Shaping a nanobody for an acidic protein surface

How can a binder grip a row of acidic side chains while also covering the greasy ones beside them? Carboxylates give up their water reluctantly unless offered a polar partner, whereas hydrophobic groups favor burial. The target, a pyridoxal phosphate-dependent enzyme from Staphylococcaceae (possibly just one domain of it), presents both on the strands of a single site.

Target sequence: MNRYITRGIANNLPNILQHQLWQLVSEREQEQTKDNTLVDYFHIFQFNTHRNQLYIKHKQERPAYVKTQKANINQPININKVYIIREDDVDLSYYIMLLPNEY

Starting nanobody: QVQLQESGGGLVQAGGSLRLSCAASGTGRRIGRMGWYRQAPGKEREFVAAISFIGIPNYADSVKGRFTISRDNAKNTVYLQMNSLKPEDTAVYYCAVRPLRSASPNEYDYWGQGTQVTVSS

The predicted pose of the binder on its target:
């Protein structure tokens, strides 16, 4: 399935972090599919620094889900939130990584 | 609640061109799939063209090569450039949209009121 990023993501989010977010989406959706749970295709990622370590809070809304983990980079970033969503068209399904102001 | 503003219809001679526009407003979310359907008198509404949020178009066979769909995501606006128009393109053209991340399995949640396109011989 094709994966797209917006210009805002391309200009502002380091590639290592982009790859990590894609991996988190794949792992979570595989978990939900394996558990026969309805898959929530709206993924919210929040970035926070605690004691000089960048953390990613991964959230879904329906059903509610939260998991926090260390980012694969430790440098500061100037974004605090990213979305990954899935869009299903008649002949095309794809994912988009985007900033909240692009949603 | 999404509001749709259609424009660009009218009367044109065969072989001519028209450009339809449809602007969507009234929601905090971006519009996802946007498309055009048409209905001639006595006929069922038929698919014309659609475009995904990322700009991938899809066309009915009857309009391929003559019509071009495009969109401006900053304005939530879809355009239909109709070239080489034929009398059989005469119809009311409807804009249809769905928001990003719509839960509906159907392609569209909101429809415009339609704009008349008339192609004379």
């Amino acid at each position: 399935m094709n994966r797209y990023i917006t210009r805002g993501i391309a200009n502002n989010l380091p590639n290592i972090l982009q790859h990590q977010l894609w991996q988190l989406v794949s792992e979570r959706e595989q978990e939900q599919t394996k558990d026969n749970t309805l898959v929530d295709y709206f993924h919210i990622f929040q970035f926070n620094t605690h004691r000089n370590q960048l953390y990613i809070k991964h959230k879904q809304e329906r059903p509610a889900y939260v998991k926090t983990q260390k980012a694969n980079i430790n440098q500061p970033i100037n974004i605090n939130k990213v979305y990954i969503i899935r869009e299903d068209d008649v002949d095309l399904s794809y994912y988009i990584m985007l900033l909240p102001n692009e949603y | 609640q999404v509001q749709l503003q259609e424009s660009g219809g009218g009367l044109v001679q065969a072989g001519g061109s028209l450009r339809l526009s449809c602007a969507a407003s009234g929601t905090g979310r971006r519009i996802g799939r946007m498309g055009w359907y048409r209905q001639a008198p006595g006929k069922e509404r038929e698919f014309v063209a659609a475009i995904s949020f990322i700009g991938i178009p899809n066309y009915a066979d009857s309009v391929k090569g003559r019509f071009t769909i495009s969109r401006d995501n900053a304005k939530n606006t879809v355009y239909l450039q109709m070239n080489s128009l034929k009398p059989e393109d005469t119809a009311v053209y409807y804009c249809a949209v769905r928001p990003l991340r719509s839960a509906s399995p159907n392609e569209y949640d909101y429809w415009g009121q339609g704009t008349q396109v008339t192609v004379s011989s």

The structures are computer models, and every effect on binding is predicted from them rather than measured. Residues are numbered sequentially along each chain, and substitutions always refer to the binder. Each design is built on, and compared with, the current lead, initially the starting nanobody.

Does R30L/R33S/I54T/E107M reduce predicted binding? In the binder's CDR1 loop, Arg30 contacts target Asn101 and Tyr103, and Arg33 pairs with target Asp89. In CDR2, Ile54 covers target Tyr4, Tyr94 and Ile96, while CDR3's Glu107 grazes target Val90.

Result: Yes, it is predicted to reduce it. No reliable binding geometry emerges, so the loss of charged and hydrophobic contacts is only a plausible cause.

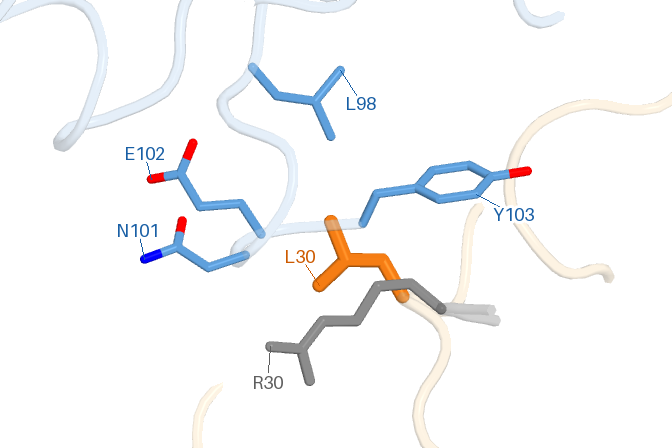
R30L near target Asn101 and Tyr103, with the old side chain gray, the new one orange and target residues blue. Each close-up shows one of several predicted models, with close polar atoms joined by dashes; only those that persist from model to model count as bonds in the text.

S52P/E107R: keep or toss, for predicted binding? Binder Ser52 rests against target Tyr94, and binder Glu107 skims target Val90.

Result: Toss; predicted binding worsens. The complex cannot be modelled with confidence. Proline may distort CDR2, but the charge reversal could also matter.

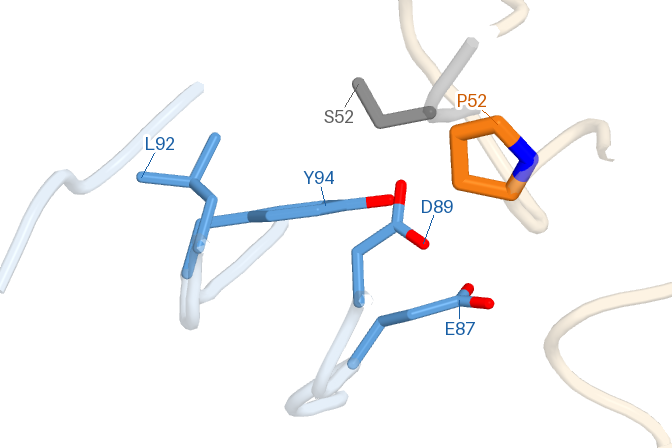
S52P beside target Asp89, Leu92 and Tyr94.

Suppose someone swaps in G32Y/F53L/L100P/R101A. Would that upgrade predicted binding? Binder Gly32 brushes target Glu87, and binder Phe53 meets target Tyr94 and Ile96. In CDR3, Leu100 lies against target Ile85, Glu87 and Tyr103, while Arg101 engages target Asp40, Phe42 and Glu87.

Result: No, a predicted downgrade. With all three loops altered and no dependable model, the cause stays open.

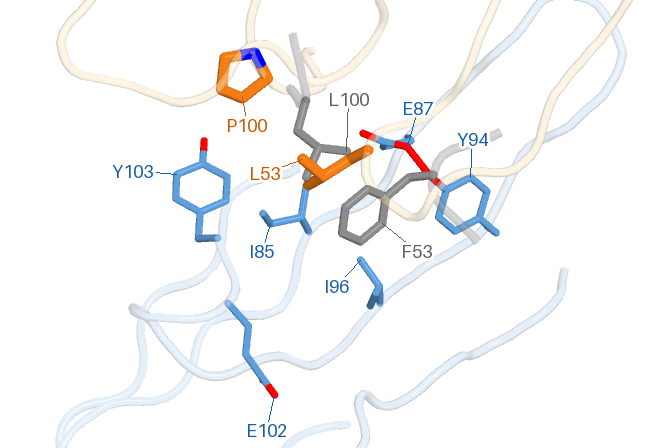
F53L/L100P with target Ile85, Glu87, Ile96 and Tyr103.

Could S52P/I54V/N58E/E107R weaken the modelled interaction? Binder Ser52 and Ile54 share the patch around target Tyr94; binder Asn58 and Glu107 lightly touch target Asp91 and Val90, respectively.

Result: Yes, it likely weakens it in the model, and the placement is uncertain. The two extra substitutions do not rescue S52P/E107R.

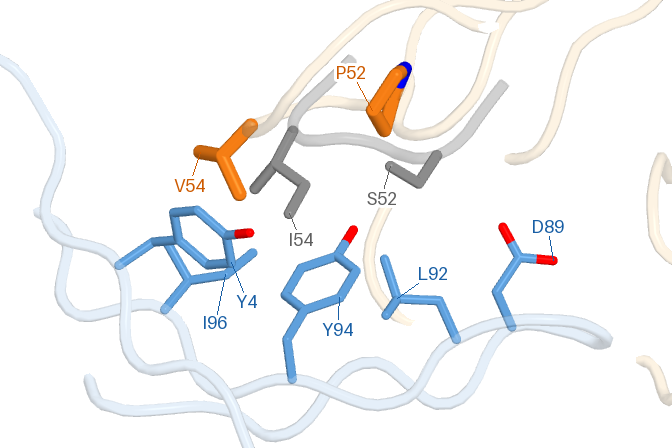
S52P/I54V near target Tyr4, Tyr94 and Ile96.

Does R30G/P99L reduce predicted binding? Binder Arg30 hydrogen-bonds to the target's Asn101 backbone and leans on its Tyr103. Binder Pro99 just reaches target Glu87.

Result: No, predicted binding increases greatly, and this becomes the current lead. Both new residues make only faint contact, but binder Arg101 gains target Ile85 and Tyr103, and binder Pro105 gains target Asp89. Together the substitutions may let the loops settle more closely.

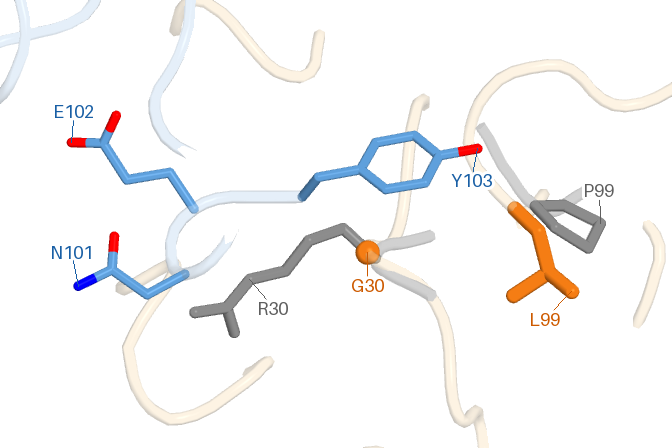
R30G/P99L with target Asn101, Glu102 and Tyr103.

R29Y/R33Y/F53M/R101L: keep or toss, for predicted binding? Binder Arg29 touches target Tyr103, binder Arg33 pairs with target Asp89, and binder Phe53 covers target Ile96 and Leu98. Binder Arg101 spans target Phe42, Ile85 and Tyr103.

Result: Toss; predicted binding worsens sharply, with no convincing complex. Removing three positive charges probably suits this acidic surface poorly.

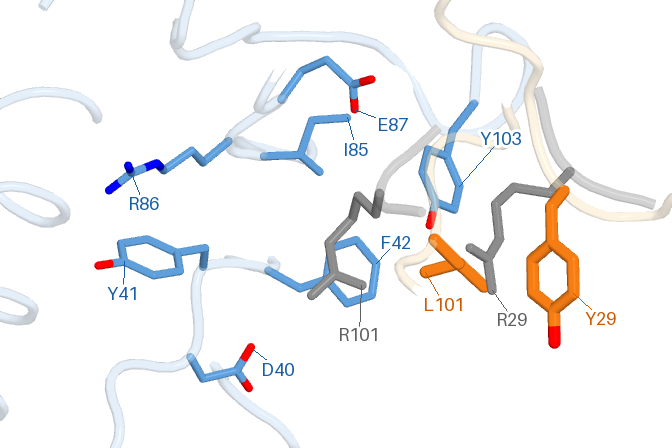
R29Y/R101L laid onto the earlier design's pose, near target Phe42, Ile85 and Tyr103.

Suppose someone swaps in S52A/R101G. Would predicted binding get an upgrade? Binder Ser52 now only grazes target Asp89 and Tyr94, while binder Arg101 lies across target Phe42, Ile85 and Tyr103.

Result: No, a computed downgrade. Binder Gly101 makes backbone hydrogen bonds to target Tyr41 and Glu87, but the nanobody shifts. Its Arg29 leaves target Tyr103 for target Asp40, Phe42 and Glu61, and CDR2 loses packing against target Tyr4 and Ile96. The new salt bridges apparently cannot repay the lost packing.

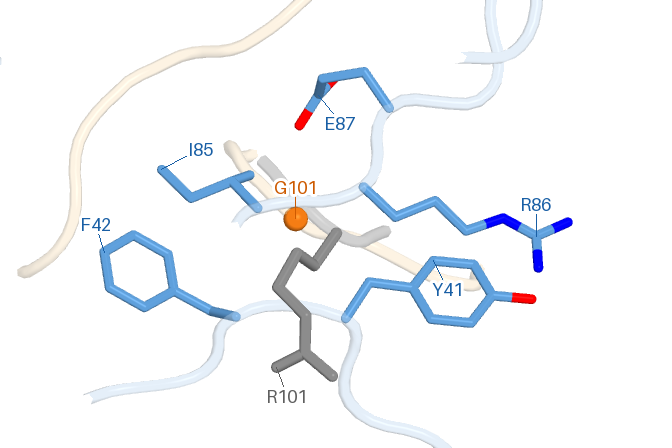
R101G near target Tyr41, Phe42 and Glu87, with the old binder laid onto the new pose.

Could R33G/S52A/P57A/R98K weaken the modelled interaction? Binder Arg33 and Arg98 form salt bridges with target Asp89 and Glu87, respectively. Binder Ser52 skims target Asp89 and Tyr94, and binder Pro57 has no lasting contact.

Result: Unlikely; it is predicted to strengthen it, and all four substitutions carry forward. Binder Lys98 keeps the bridge to target Glu87 and also reaches target Asp89, which bonds to the backbone of binder Gly33. Binder Ile56 and Tyr108 gain target Tyr4 and Val90, though some other packing is lost. Less bulk may ease the approach to the acidic strand.

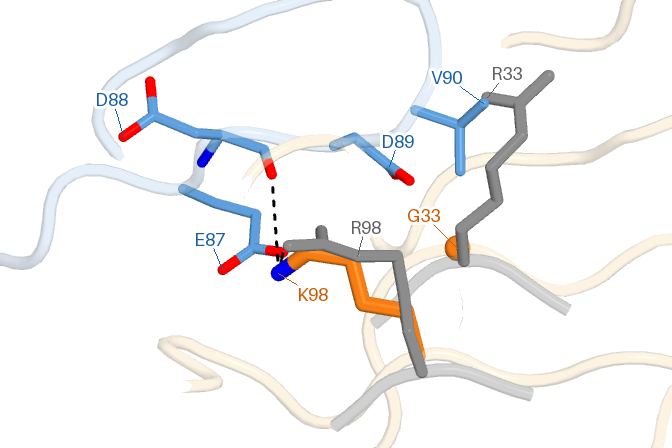
R33G/R98K along target Glu87, Asp88 and Asp89.

Does G30R/G33R/K98R/R101G reduce predicted binding? Binder Gly30 brushes target Tyr103, binder Gly33 and Lys98 hold the target's Glu87 to Asp89 stretch, and binder Arg101 covers target Phe42, Ile85 and Tyr103.

Result: Yes, the predicted reduction is large. Binder Arg33 regains its salt bridge, but binder Arg98 hardly engages the acids, and the packing from binder position 101 disappears. Placement seems to matter more than added positive charge.

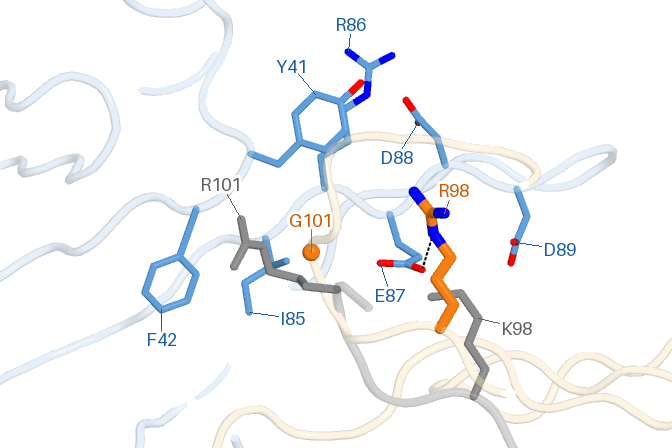
K98R/R101G with target Phe42, Ile85, Glu87 and Asp89.

R101G/A103R: keep or toss, for predicted binding? Binder Arg101 rests on target Phe42, Ile85 and Tyr103, whereas binder Ala103 has no consistent partner.

Result: Toss; predicted binding is much worse. Binder Arg103 reaches target Leu38, Val39 and Tyr41, but binder Lys98 loses its bridge to target Glu87. Here the relocated arginine seems an inadequate replacement.

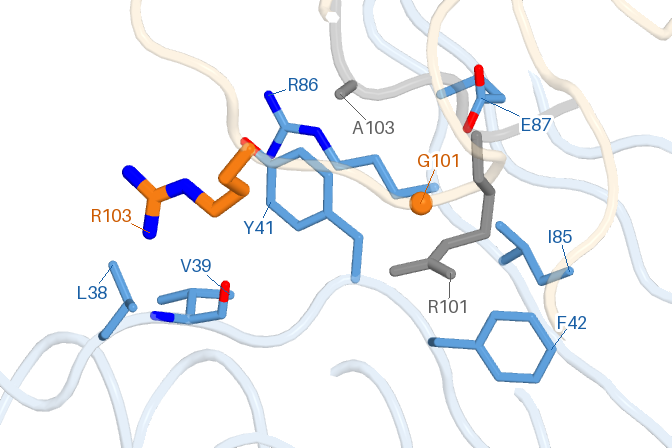
R101G/A103R near target Leu38, Val39, Tyr41 and Phe42.

Suppose someone swaps in R101T/Y108F. Would that upgrade predicted binding? Binder Arg101 occupies the patch around target Phe42, and binder Tyr108 sits against target Val90.

Result: No, a large predicted downgrade. Binder Phe108 retains that contact, while binder Thr101 only grazes target Glu87 and Tyr103. Threonine's short reach is the likelier cause, although neither change is tested alone.

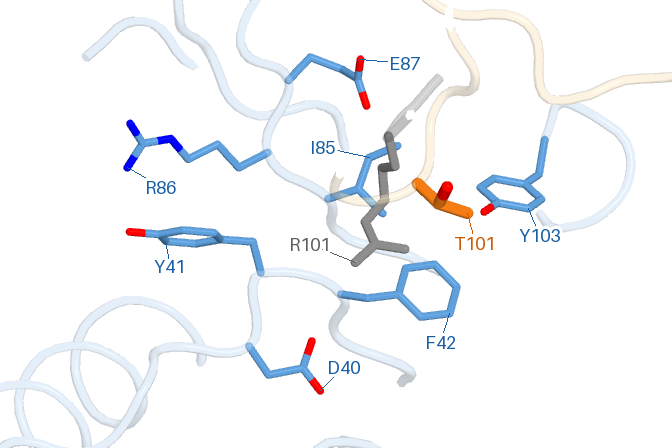
R101T among target Phe42, Ile85, Glu87 and Tyr103.

Could A52Y/N58H/K98N/E107M weaken the modelled interaction? Binder Lys98 engages target Glu87, Asp88 and Asp89. Binder Ala52, Asn58 and Glu107 make glancing contacts between target Asp89 and Tyr94.

Result: Yes, it is expected to weaken it severely. Binder Tyr52 fits against target Asp89, Leu92 and Tyr94, but the other new residues hold no contact. Losing the lysine plausibly outweighs the tyrosine's gains.

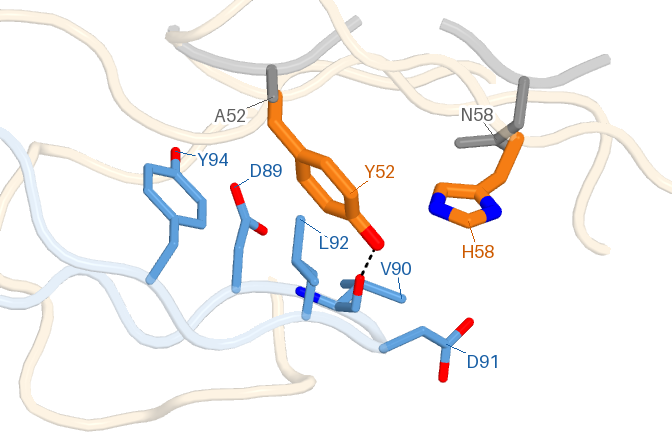
A52Y/N58H beside target Asp89, Asp91, Leu92 and Tyr94.

Does I54V/L99R/L100Y/R101A reduce predicted binding? Binder Ile54 touches target Tyr4 and Tyr94. Binder Leu99, Leu100 and Arg101 all border target Glu87, and the latter two also meet target Tyr103.

Result: Yes, predicted binding falls steeply. Rewriting three consecutive CDR3 residues may spoil the loop's fit, but no trustworthy structure is available to show it.

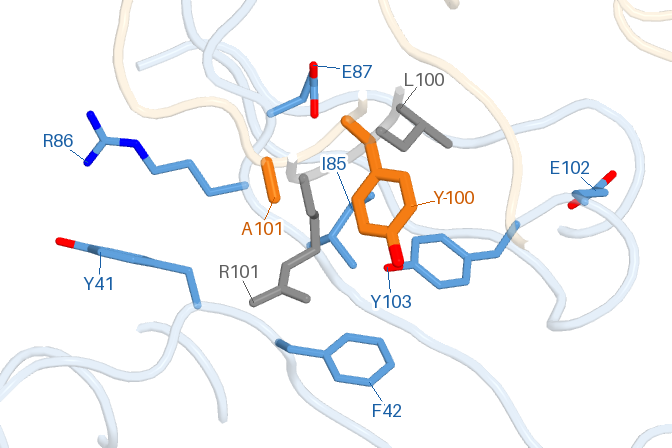
L100Y/R101A laid onto the earlier design's pose, near target Ile85, Glu87 and Tyr103.

G55M/R101G: keep or toss, for predicted binding? Binder Gly55 has no regular contact, while binder Arg101 spans target Phe42, Ile85 and Tyr103.

Result: Toss; computed binding worsens greatly. Binder Met55 finds no partner, and binder Gly101 keeps only the backbone bond to target Glu87. New contacts elsewhere with target Val90 apparently cannot make up for the arginine.

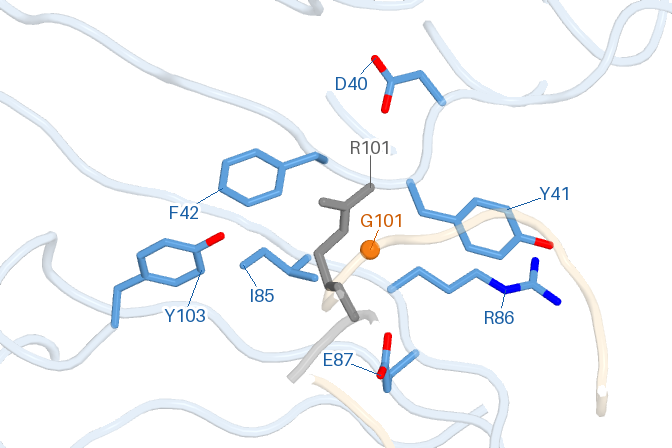
R101G with target Phe42, Ile85, Glu87 and Tyr103.

Suppose someone swaps in G28S/G30S/R101G/A103R. Would that upgrade predicted binding? Binder Gly28 and Ala103 lack stable contacts, binder Gly30 skims target Tyr103, and binder Arg101 covers the patch around target Phe42.

Result: Yes, a predicted upgrade, and this becomes the current lead. Binder Ser30 hydrogen-bonds to the target's Glu102 backbone, and binder Ser28 brushes target Tyr103. Binder Arg103 lies against target Tyr41 and pairs with target Asp88, despite the nearby positive charge of target Arg86. Only the serines distinguish this design from R101G/A103R, so as a pair they account for the reversal, perhaps by anchoring CDR1.

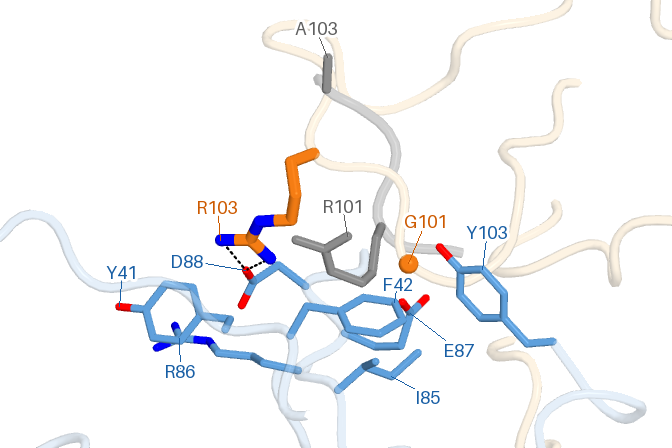
R101G/A103R near target Tyr41, Arg86 and Asp88.

Could S30R/G33R/A57T/E107R weaken the modelled interaction? Binder Ser30 bonds to target Glu102, and binder Gly33 grazes target Glu87 and Asp89. Binder Glu107 skims target Val90, while binder Ala57 has no steady partner.

Result: Yes, a large weakening is predicted. Binder Arg33 bridges to target Asp89, but the serine's hydrogen bond vanishes and binder Phe47 and Ala50 leave target Val90. The bulky arginines may prevent a close fit.

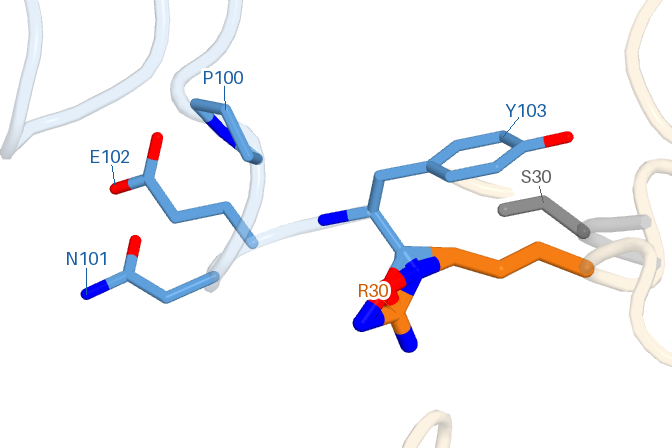
S30R near target Glu102 and Tyr103, with the old binder laid onto the new pose.

Does I54V/K98R reduce predicted binding? Binder Ile54 meets target Tyr4 and Tyr94. Binder Lys98 now pairs with target Asp89 and bonds to the target's Asp88 backbone.

Result: No, predicted binding holds about level, and the current lead stays. Binder Val54 touches the same tyrosines, and binder Arg98 bridges to target Glu87. Both changes preserve chemical character, which probably explains the tolerance.

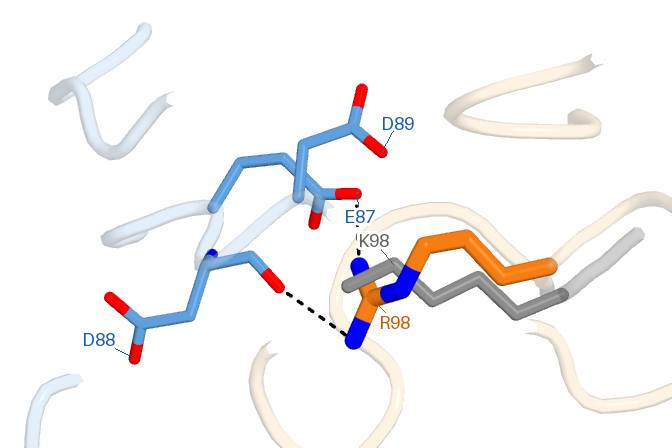
K98R beside target Glu87, Asp88 and Asp89.

A52S/L100I: keep or toss, for predicted binding? Binder Ala52 rests on target Tyr94, and binder Leu100 on target Ile85 and Glu87.

Result: Toss; predicted binding worsens. Binder Ser52 keeps the same neighbor, while binder Ile100 trades target Glu87 for target Tyr103. These small differences do not clearly explain the loss.

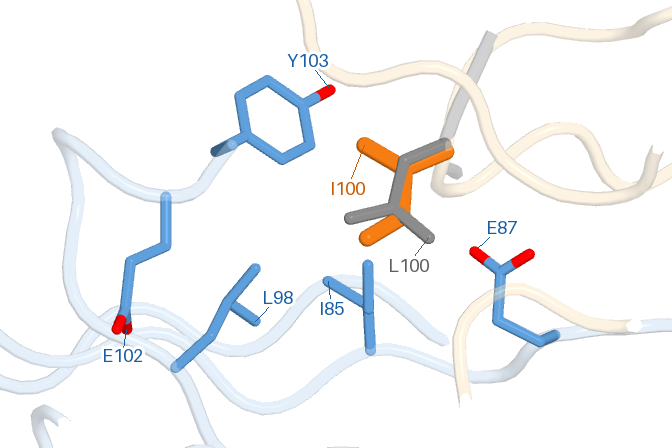
L100I among target Ile85, Glu87 and Tyr103.

Suppose someone swaps in R29K/F53Y/I54P/N58L. Would that upgrade predicted binding? Binder Arg29 hydrogen-bonds to target Tyr103, and binder Asn58 to the target's Val90 backbone. Binder Phe53 and Ile54 cover target Ile96, Tyr4 and Tyr94.

Result: No, a large predicted downgrade. Binder Tyr53 adds hydrogen bonds to target Tyr94 and Glu102, but those from binder positions 29 and 58 disappear, as does the salt bridge of binder Lys98. Those losses, perhaps with strain from proline, may dominate.

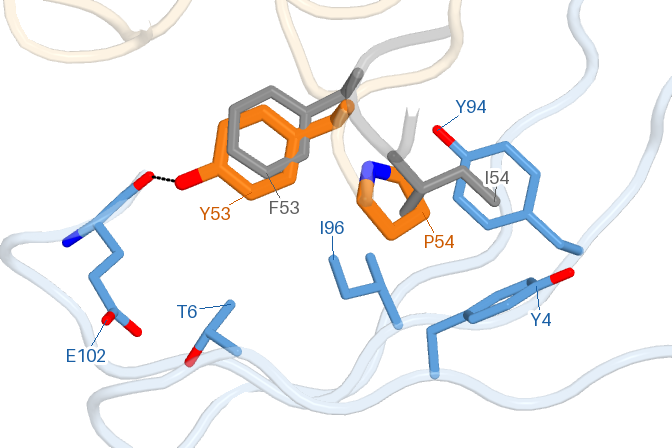
F53Y/I54P with target Tyr4, Tyr94, Ile96 and Glu102.

The best design overall is the one produced by G28S/G30S/R101G/A103R, and it is predicted to bind far better than the starting nanobody. Relative to that start it carries G28S/R30S/R33G/S52A/P57A/R98K/P99L/R101G/A103R, and its interface is modelled with confidence.

Final nanobody: QVQLQESGGGLVQAGGSLRLSCAASGTSRSIGGMGWYRQAPGKEREFVAAIAFIGIANYADSVKGRFTISRDNAKNTVYLQMNSLKPEDTAVYYCAVKLLGSRSPNEYDYWGQGTQVTVSS

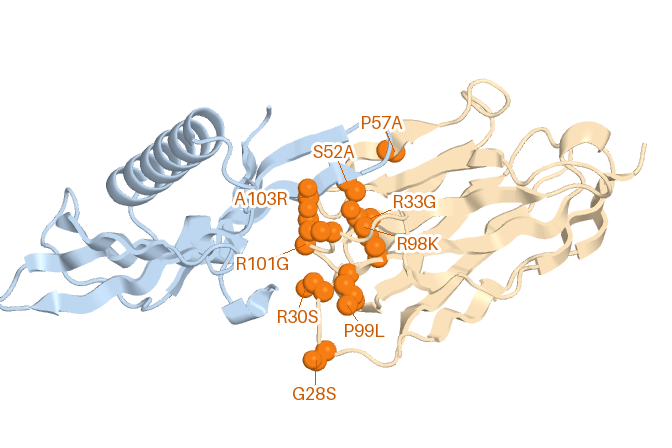
The final complex, with the target pale blue, the binder pale orange and side chains that differ from the start as orange spheres.

The predictions favor well-placed positive charge in CDR3: lysine or arginine at binder position 98 facing the target's Glu87 to Asp89 stretch, and another arginine at binder position 101 or 103. Every design that removes binder Arg101 loses ground, except the one combining Arg103 with serines at 28 and 30. Nearby, they favor binder Leu100 against target Ile85 and a backbone hydrogen bond from binder position 101 to target Glu87.

Around this charged center, the models favor hydrophobic cover. Binder Phe53, Ile54 and Ile56 lie over target Ile96, Tyr4, Tyr94 and Leu92, while binder Phe47, Ala50 and Tyr108 surround target Val90. Binder Arg29, Ser30 and Asn58 supply hydrogen bonds. Small residues are favored at binder positions 30, 33 and 52, although that evidence comes from combined substitutions. The predictions argue against restoring arginines at 30 and 33, putting proline at 52 or 54, or stripping the positive side chains from CDR3.